# Side-chain replacements in a minibinder against MotC

The target is the chemotaxis protein MotC from Brevundimonas.

Target sequence: MKRILIATVMVMALATPVLSQDPDPVSDNPEMAAILAADQVVRQDLAAVLAGGREGALRIHAADAVRRQQVRSLLEAGALRTATDFYSAALVFQHGDTPEDYLMAHTLAVAALGERSTESPWLAAATLDRYLQAVGQPQIYGTQTMMRRGEQPTREPFNHALIPDSIRRVLAVSTRAAEEARLAAQTATDGAPTPR

Starting binder sequence: MTLEELKKLSREEQAEYHEQNMQKQDRKMHKLANQYWAKKEAEREASESLSPEEKEIEKKLPDLFIEDFVRKMWVYI

Structure prediction before any mutation:
Amino acid sequence: MKRILIATVMVMALATPVLSQDPDPVSDNPEMAAILAADQVVRQDLAAVLAGGREGALRIHAADAVRRQQVRSLLEAGALRTATDFYSAALVFQHGDTPEDYLMAHTLAVAALGERSTESPWLAAATLDRYLQAVGQPQIYGTQTMMRRGEQPTREPFNHALIPDSIRRVLAVSTRAAEEARLAAQTATDGAPTPR
Amino acid sequence: MTLEELKKLSREEQAEYHEQNMQKQDRKMHKLANQYWAKKEAEREASESLSPEEKEIEKKLPDLFIEDFVRKMWVYI
């Protein structure tokens, strides 16, 4: 007579940490990816953009402004969380109109680096250079090109000395040594019009 | 190149890519800009209705348009 030993001890499997039990990985936001794709598609046919003239440019500007507003809304909702999300958002703001747009782009490029060290830091340099130009200061990395009628493309005004090569290497910006070598090679080709 | 491909490169390779991409886009945009300036100059020179002051203003509009075009149409990937 009697003994059912009910071994009820095995309910505790849920308390064991498992290496695969990390919080669900943060994934790239598909809405952010779609916004960037639309930004990029517009820029595929440069000849068509020029042919559209000022009216076409205004339509592109208006569409770019809508995309910046969409990205702001995603940021305010906390919906952008990955390095790719912040990098993609930075590209949208880099196509902005104001110094504040370029500061936002720079901030987003830095946020992308803060999430992962593998993102290209060059965009953080390029967004800062564009901000500096927008406030009437020389660029410091040399990432922006100016085109004036009757002149070769130029990166001037450009403070060539401020950022040493040790910093340029870390930021994926061309070194001054590489820039000098490139210019010397271009001069050696008999003064053919040179790319910047 | 995709963002995924770009972030797998070394810093030196990224710097080379960005510089080559800048030079490629500069050449393409400069060719198109020169074509645009030449077209607008021909239109302005042919105009019989513009005063000298109006022609001077009309010179600036194509230059401002190209400045905006270069800034806005750069592809950073």
């Amino acid at each position: 007579m009697k003994r059912i030993l009910i071994a009820t001890v095995m309910v505790m499997a849920l308390a064991t940490p498992v290496l695969s039990q990390d919080p669900d990985p943060v994934s790239d936001n598909p809405e952010m990816a779609a916004i960037l794709a639309a930004d990029q598609v517009v820029r595929q046919d440069l000849a068509a953009v020029l042919a559209g003239g000022r009216e076409g440019a205004l339509r592109i500007h208006a569409a770019d402004a809508v995309r910046r507003q969409q990205v702001r809304s995603l940021l305010e909702a906390g919906a952008l969380r990955t390095a790719t999300d912040f990098y993609s958002a930075a590209l949208v703001f880099q196509h902005g109109d104001t110094p504040e747009d370029y500061l936002m782009a720079h901030t987003l490029a830095v946020a992308a680096l803060g999430e992962r060290s593998t993102e290209s830091p060059w965009l953080a340099a390029a967004t800062l250079d564009r901000y500096l130009q927008a406030v009437g200061q020389p660029q410091i990395y040399g990432t922006q090109t100016m085109m004036r009628r009757g002149e070769q493309p130029t990166r001037e005004p450009f403070n060539h000395a401020l950022i040493p090569d040790s910093i340029r290497r870390v930021l994926a910006v061309s070194t001054r040594a590489a820039e000098e070598a490139r210019l010397a090679a271009q001069t050696a080709t008999d003064g053919a019009p040179t790319p910047r | 190149m995709t963002l995924e491909e770009l972030k797998k490169l070394s810093r030196e390779e990224q710097a080379e890519y960005h510089e080559q991409n800048m030079q490629k886009q500069d050449r393409k945009m400069h060719k198109l800009a020169n074509q645009y300036w030449a077209k607008k100059e021909a239109e302005r020179e042919a105009s019989e209705s513009l005063s000298p002051e109006e022609k001077e203003i009309e010179k600036k509009l194509p230059d401002l348009f190209i400045e905006d075009f270069v800034r806005k149409m750069w592809v950073y990937i």

Every structure and outcome described here is a computed prediction, and none comes from a measurement.

1. W37F/R71Q/K72W is predicted to weaken binding greatly relative to the starting design, which remains the baseline. In binder helix 3, K72 forms a salt bridge with target D97 and lies against target H61. Tryptophan still reaches H61 but has no charge to offer the aspartate. Next door, Q71 keeps the backbone hydrogen bond to target R130. In helix 2, W37 spans target M147, R148 and R149, whereas the smaller phenylalanine covers only R149. Both the lost charge pair and the reduced packing could contribute.

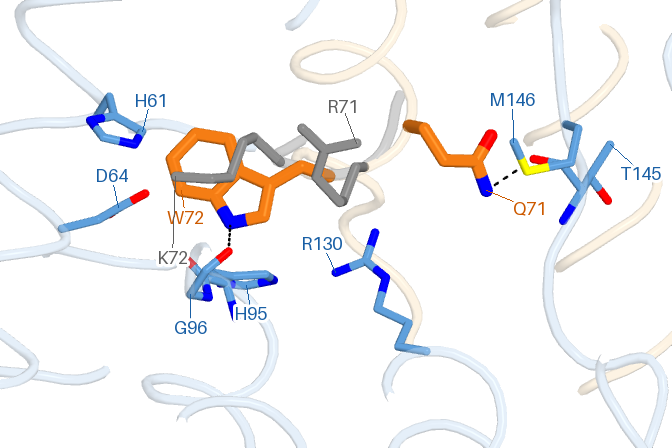
Binder replacements K72W and R71Q near target H61, G96, R130 and M146, with old side chains in gray, new ones in orange and target residues in blue. In every panel, a dashed line is a polar contact in that particular model; the text counts only contacts that most of the models share.

2. The L6I/Y36I design is inferior by the score and is set aside. L6, in binder helix 1, rests against target S120, but isoleucine, which branches closer to the backbone, only grazes it. Position 36 in helix 2 has marginal contact with target L50 before and after. Elsewhere, binder M29 loses its packing against target M147, and binder L32 against target L46. These small losses may outweigh the contacts gained, such as that of binder Q35 with target L50.

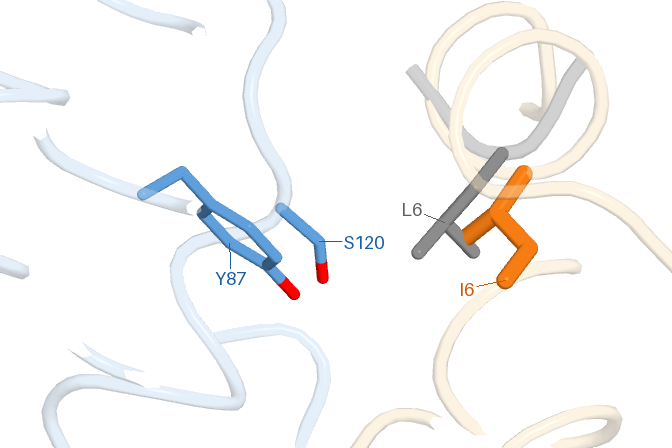
Binder replacement L6I beside target Y87 and S120.

3. With E19R/F65Q, predicted binding is weaker, so the baseline stands. E19 in binder helix 2 forms salt bridges with target R155 and R182. Arginine removes these and brings a positive charge close to R182, which probably turns attraction into repulsion. In helix 3, F65 lies across target L50, G53 and R54, while glutamine hardly reaches R54. The charge reversal is a plausible cause, though the replacements are not tested separately.

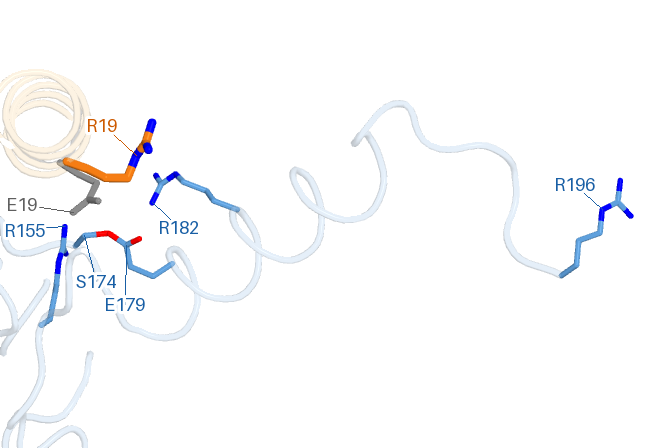
Binder replacement E19R among target R155, S174, E179 and R182.

4. Q14T/F65R/I77L is predicted to be tolerated, with about the same result as the baseline, and is not carried forward. Binder position 14 in helix 2 trades target S120 for A172, and the terminal residue 77 trades target L91 for Q40. R65 finds no lasting partner in place of the phenylalanine's contacts. This suggests that the packing of F65 is dispensable, unless other changes compensate, such as the new hydrogen bond from binder E19 to target S174.

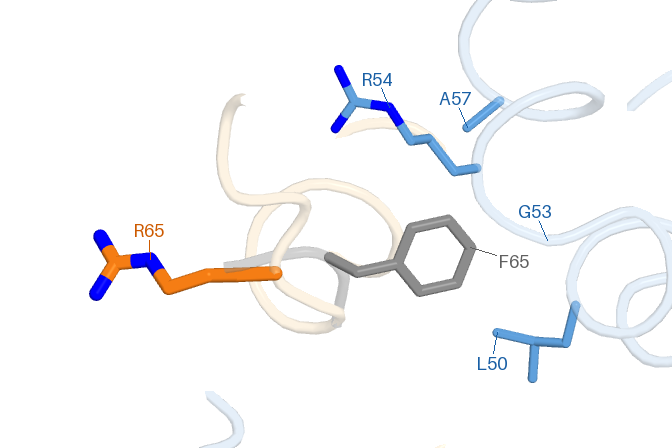
Binder replacement F65R with target L50, G53, R54 and A57.

5. F69Y/R71Y/I77L is predicted to be damaging and is dropped. F69 in binder helix 3 sits on a hydrophobic patch formed by target L46, V49 and L50. Tyrosine moves over to target A57 and L58, perhaps because its hydroxyl is poorly accommodated in the original spot. Y71 leaves target R130 for T145 and M146, hydrogen bonding to the T145 backbone, and binder L77 makes only glancing contacts. The new interactions apparently do not make up for the old ones.

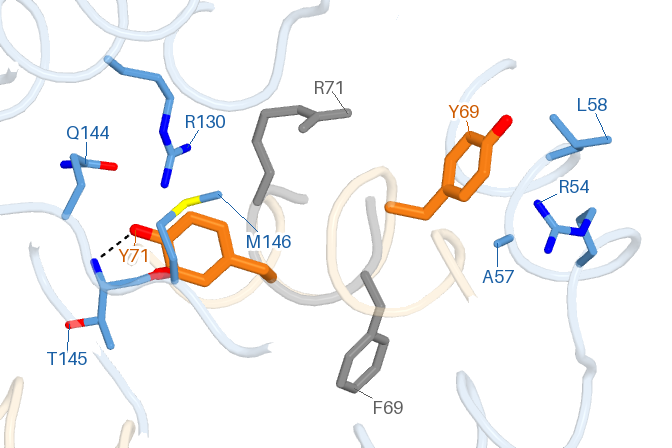
Binder replacements F69Y and R71Y with target A57, L58, R130, T145 and M146.

6. R11E/F65H is inferior to the baseline by the score and is not kept. R11, early in binder helix 2, hydrogen bonds to the backbone of target S117 and V170 and leans on P121. Glutamate cannot donate hydrogen bonds to backbone carbonyls, and it merely rests against V170. Binder H65 has no stable contact with the target. Since design 4 tolerates the loss of F65, the missing arginine is the likelier explanation.

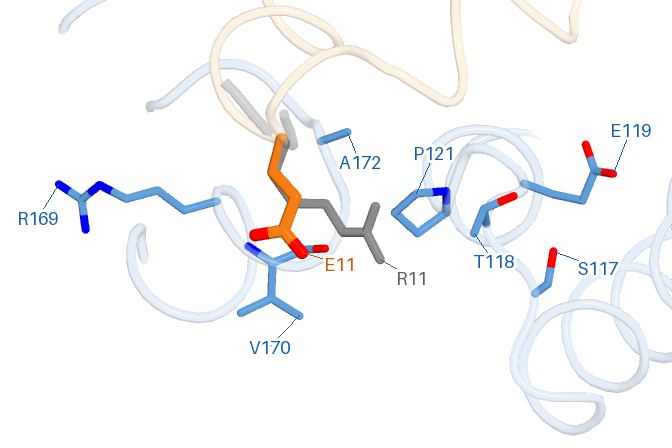
Binder replacement R11E near target S117, P121 and V170.

7. Predicted binding is essentially unchanged by E19L/D63E/F69M, and the starting design stays the baseline. Binder L19 gives up the salt bridges to target R155 and R182 but still lies against R182. In helix 3, E63 loses the aspartate's salt bridge to target R149, while M69 keeps a hydrophobic contact with target L50 and adds A57. These salt bridges therefore seem not to be essential. Read alongside design 3, the result suggests that removing the charge at position 19 costs less than reversing it.

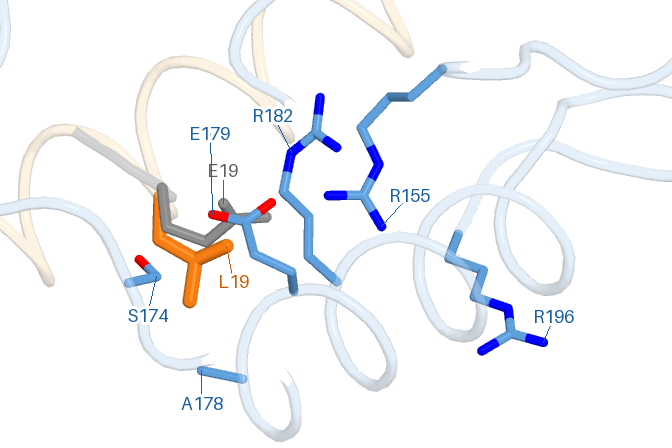
Binder replacement E19L among target R155, E179 and R182.

8. L6N/K28L is predicted to strengthen binding greatly, and this design becomes the baseline. Where binder L6 simply touches target S120, asparagine hydrogen bonds to its backbone. In helix 2, position 28 contacts target L46 before and after, but leucine meets that nonpolar side chain without bringing a charge along, probably a better match. Binder K72 also gains a salt bridge to target D64, and binder Q14 and E19 gain hydrogen bonds to the target's T118 backbone and S174, respectively. This design alone cannot divide the credit between the replacements.

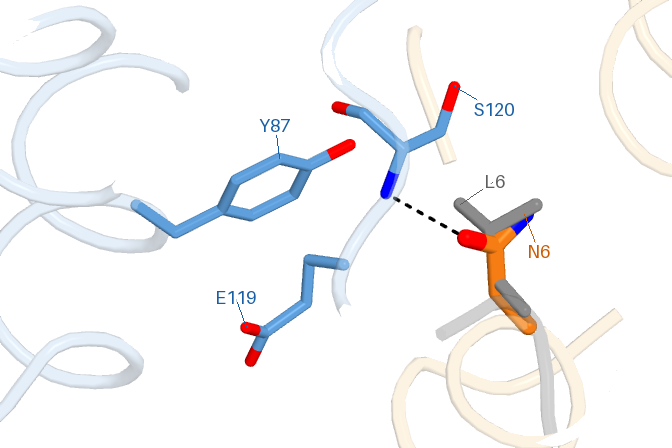
Binder replacement L6N beside target Y87, E119 and S120.

9. Against the new baseline, N6L/P62D/F69W gives weaker predicted binding and is discarded. Restoring binder L6 exchanges the hydrogen bond to target S120 for simple packing. In helix 3, D62 only brushes target R54 and R149, where proline has no lasting contact, and removing a proline may also alter the helix itself. W69 hydrogen bonds to the backbone of target L46 and stays on L46 and L50, but loses V49. The larger ring may fit this patch less well, particularly as binder L32 also loses touch with target L50.

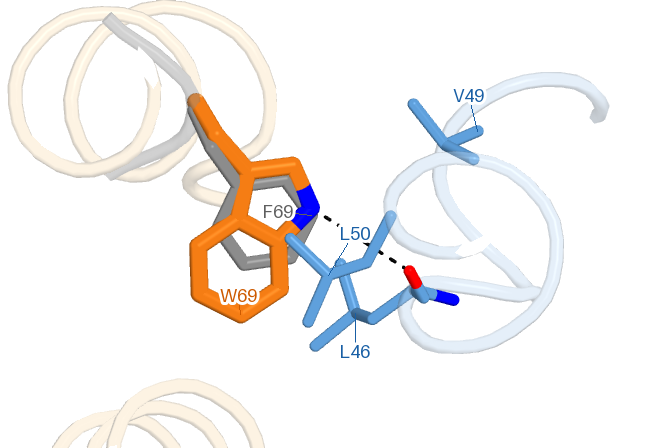
Binder replacement F69W at target L46, V49 and L50.

10. K7Q/R11Y/R71I is predicted to be severely damaging, leaving design 8 as the baseline. K7 in binder helix 1 has a salt bridge to target E119 and a hydrogen bond to T84, whereas glutamine retains only packing against T118. Y11 lies on target P121 and V170 without the arginine's hydrogen bond to the V170 backbone. I71 loses the hydrogen bonds to target Y102 and R130 and scarcely meets the target. Polar contacts disappear at every replaced position, and their combined loss probably explains the large effect.

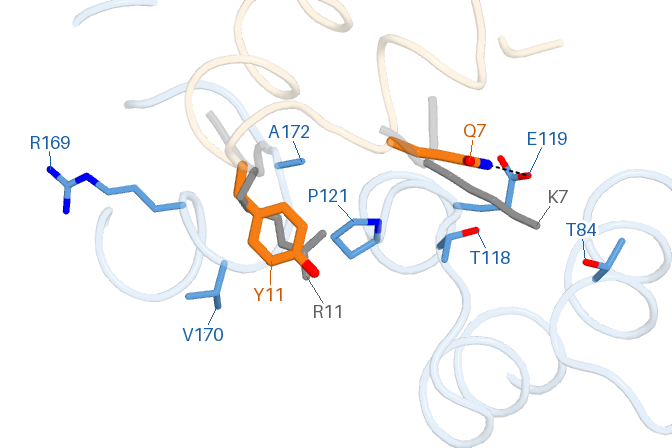
Binder replacements R11Y and K7Q with target T84, T118, E119, P121 and V170.

11. The F65S/F69Y/R71H design is far inferior by the score and is not adopted. All three replacements lie in binder helix 3. S65 makes no persistent contact, and H71 loses the arginine's hydrogen bonds to target Y102 and R130. As in design 5, tyrosine at 69 leaves the target patch of L46, V49 and L50, this time for G53, R54 and A57. The binder also shifts on the target, suggesting that these residues together help hold it in position.

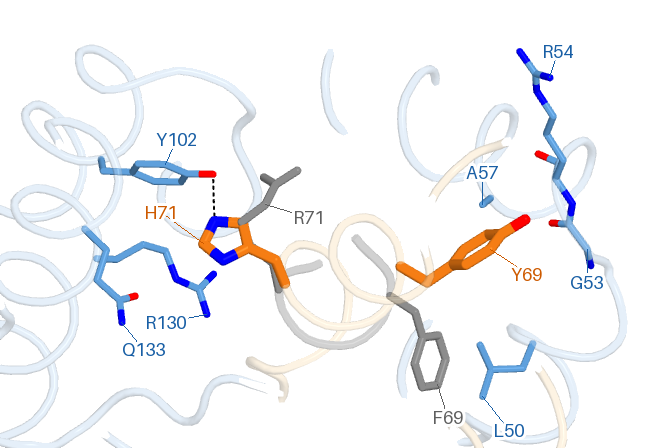
Binder replacements F69Y and R71H with target L50, R54, A57, Y102 and R130.

12. Predicted binding is much weaker with R71W/Y76N, and the baseline holds. Y76, in the binder's terminal loop, nestles among target Q94, W122, L123, A126 and R130, and hydrogen bonds to R130 and Q144. Tyrosine suits such a site because it combines a broad ring with a polar tip. The short asparagine keeps none of these contacts. W71 meanwhile abandons target Y102 and R130 for T145, so the vacated tyrosine site may be only part of the cause.

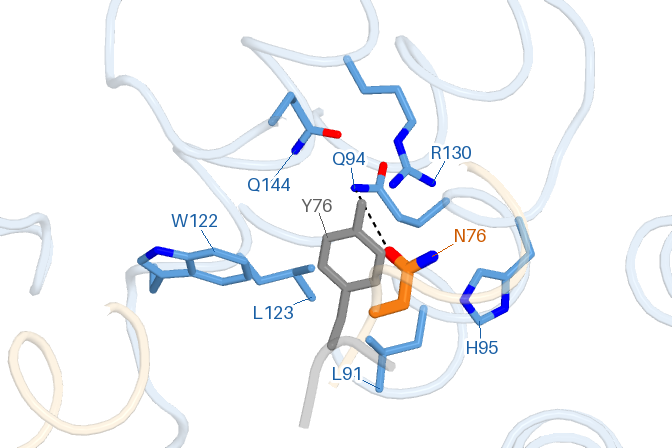
Binder replacement Y76N among target Q94, W122, L123, R130 and Q144.

13. M22Y/M29I is predicted to weaken binding sharply and is not retained. Both methionines belong to binder helix 2, with M22 against target W122, T143 and R155, and M29 between target L46 and M147. Y22 gains hydrogen bonds to target T143, T145 and R155 but loses W122, and the salt bridge from binder E19 to target R155 disappears. I29 loses M147 and only skims L46. Added hydrogen bonds seem a poor exchange here for the fit of long, flexible, nonpolar side chains.

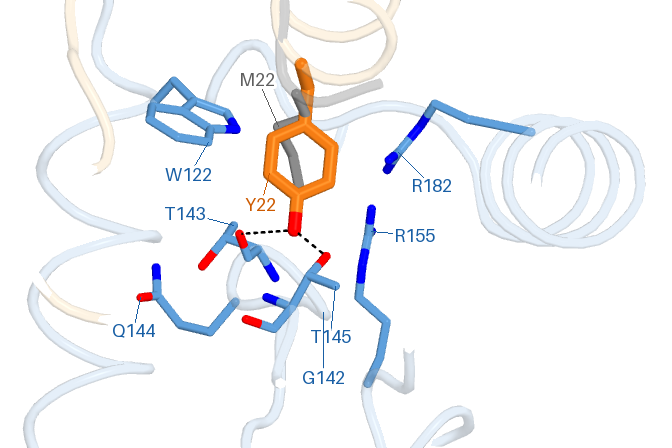
Binder replacement M22Y near target W122, T143, T145 and R155.

14. M22T/Y76D is predicted to be highly damaging, so design 8 is still the baseline. The short binder T22 makes only faint contact with target W122, T145 and R155. Binder D76 touches target W122 but lacks the tyrosine's other packing and its hydrogen bonds, and it forms no salt bridge with target R130. Both replacements shrink side chains around W122, probably leaving nonpolar surface poorly covered.

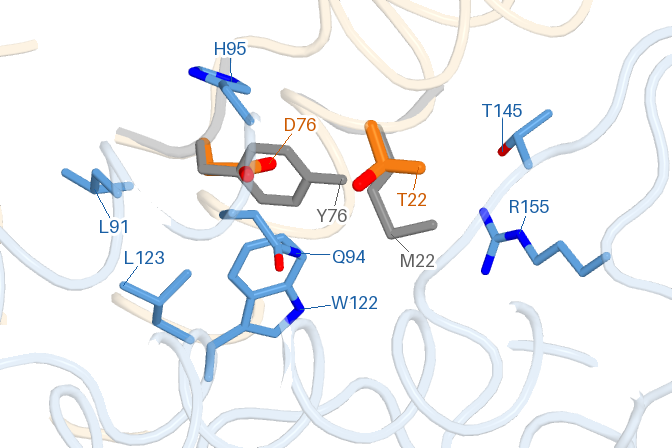
Binder replacements Y76D and M22T with target Q94, W122, L123, T145 and R155.

15. N6L/K7R/W74R is predicted to be advantageous and becomes the baseline. Binder R7 preserves the lysine's hydrogen bond to target T84 and salt bridge to E119, and adds packing against target R116 despite their like charges. L6 again rests on target S120, while binder R11 gains hydrogen bonds to the backbone of target S117 and E119. In the terminal loop, position 74 bonds to target H95 through its backbone before and after, so the contacts do not explain any effect of that side chain. The richer network around R7 and R11 may account for the gain, but no replacement is isolated.

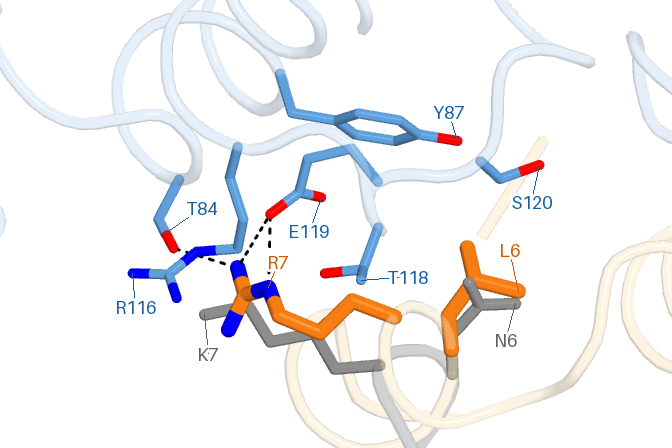
Binder replacements K7R and N6L with target T84, R116, E119 and S120.

Design 15 is the best overall, far superior to the start by the score and with a confidently predicted interface. It carries K7R/K28L/W74R, position 6 having returned to leucine.

Final binder sequence: MTLEELRKLSREEQAEYHEQNMQKQDRLMHKLANQYWAKKEAEREASESLSPEEKEIEKKLPDLFIEDFVRKMRVYI

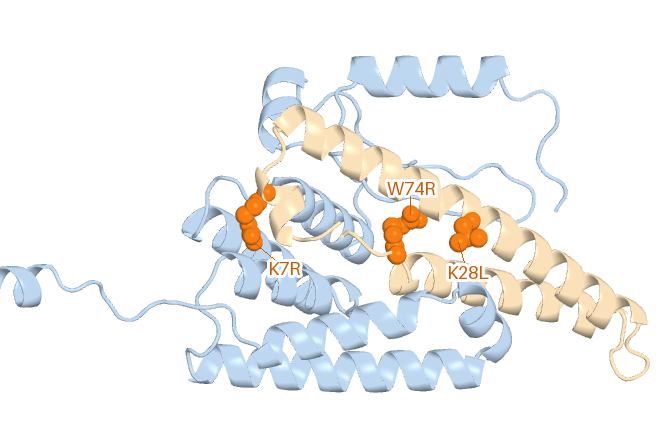
The whole final complex, with the target in pale blue, the binder in pale orange and the side chains of K7R/K28L/W74R as orange spheres.

The predictions favor a binder that covers MotC's nonpolar surfaces and anchors itself with polar contacts around them, although each positional preference is inferred from grouped replacements. Target L46, V49 and L50 are best met by hydrophobic side chains, here binder L28, M29, L32, F69 and M73. Methionine appears acceptable at 69, while designs with tyrosine or tryptophan there fare worse. Around target W122, the favored partners are a flexible methionine at binder position 22 and a tyrosine at 76.

Among polar contacts, the predictions favor a basic residue at binder position 7 for target E119, arginine at 11 for the target backbone around V170, arginine at 71, and lysine at 72 for target D64 and D97. The contacts of binder E19, D63 and F65 look more negotiable. The predictions argue against placing a positive charge at binder position 19, stripping the basic side chains from 7, 11, 71 or 72, substituting the methionines at 22 and 29, or shrinking Y76 to a small polar residue.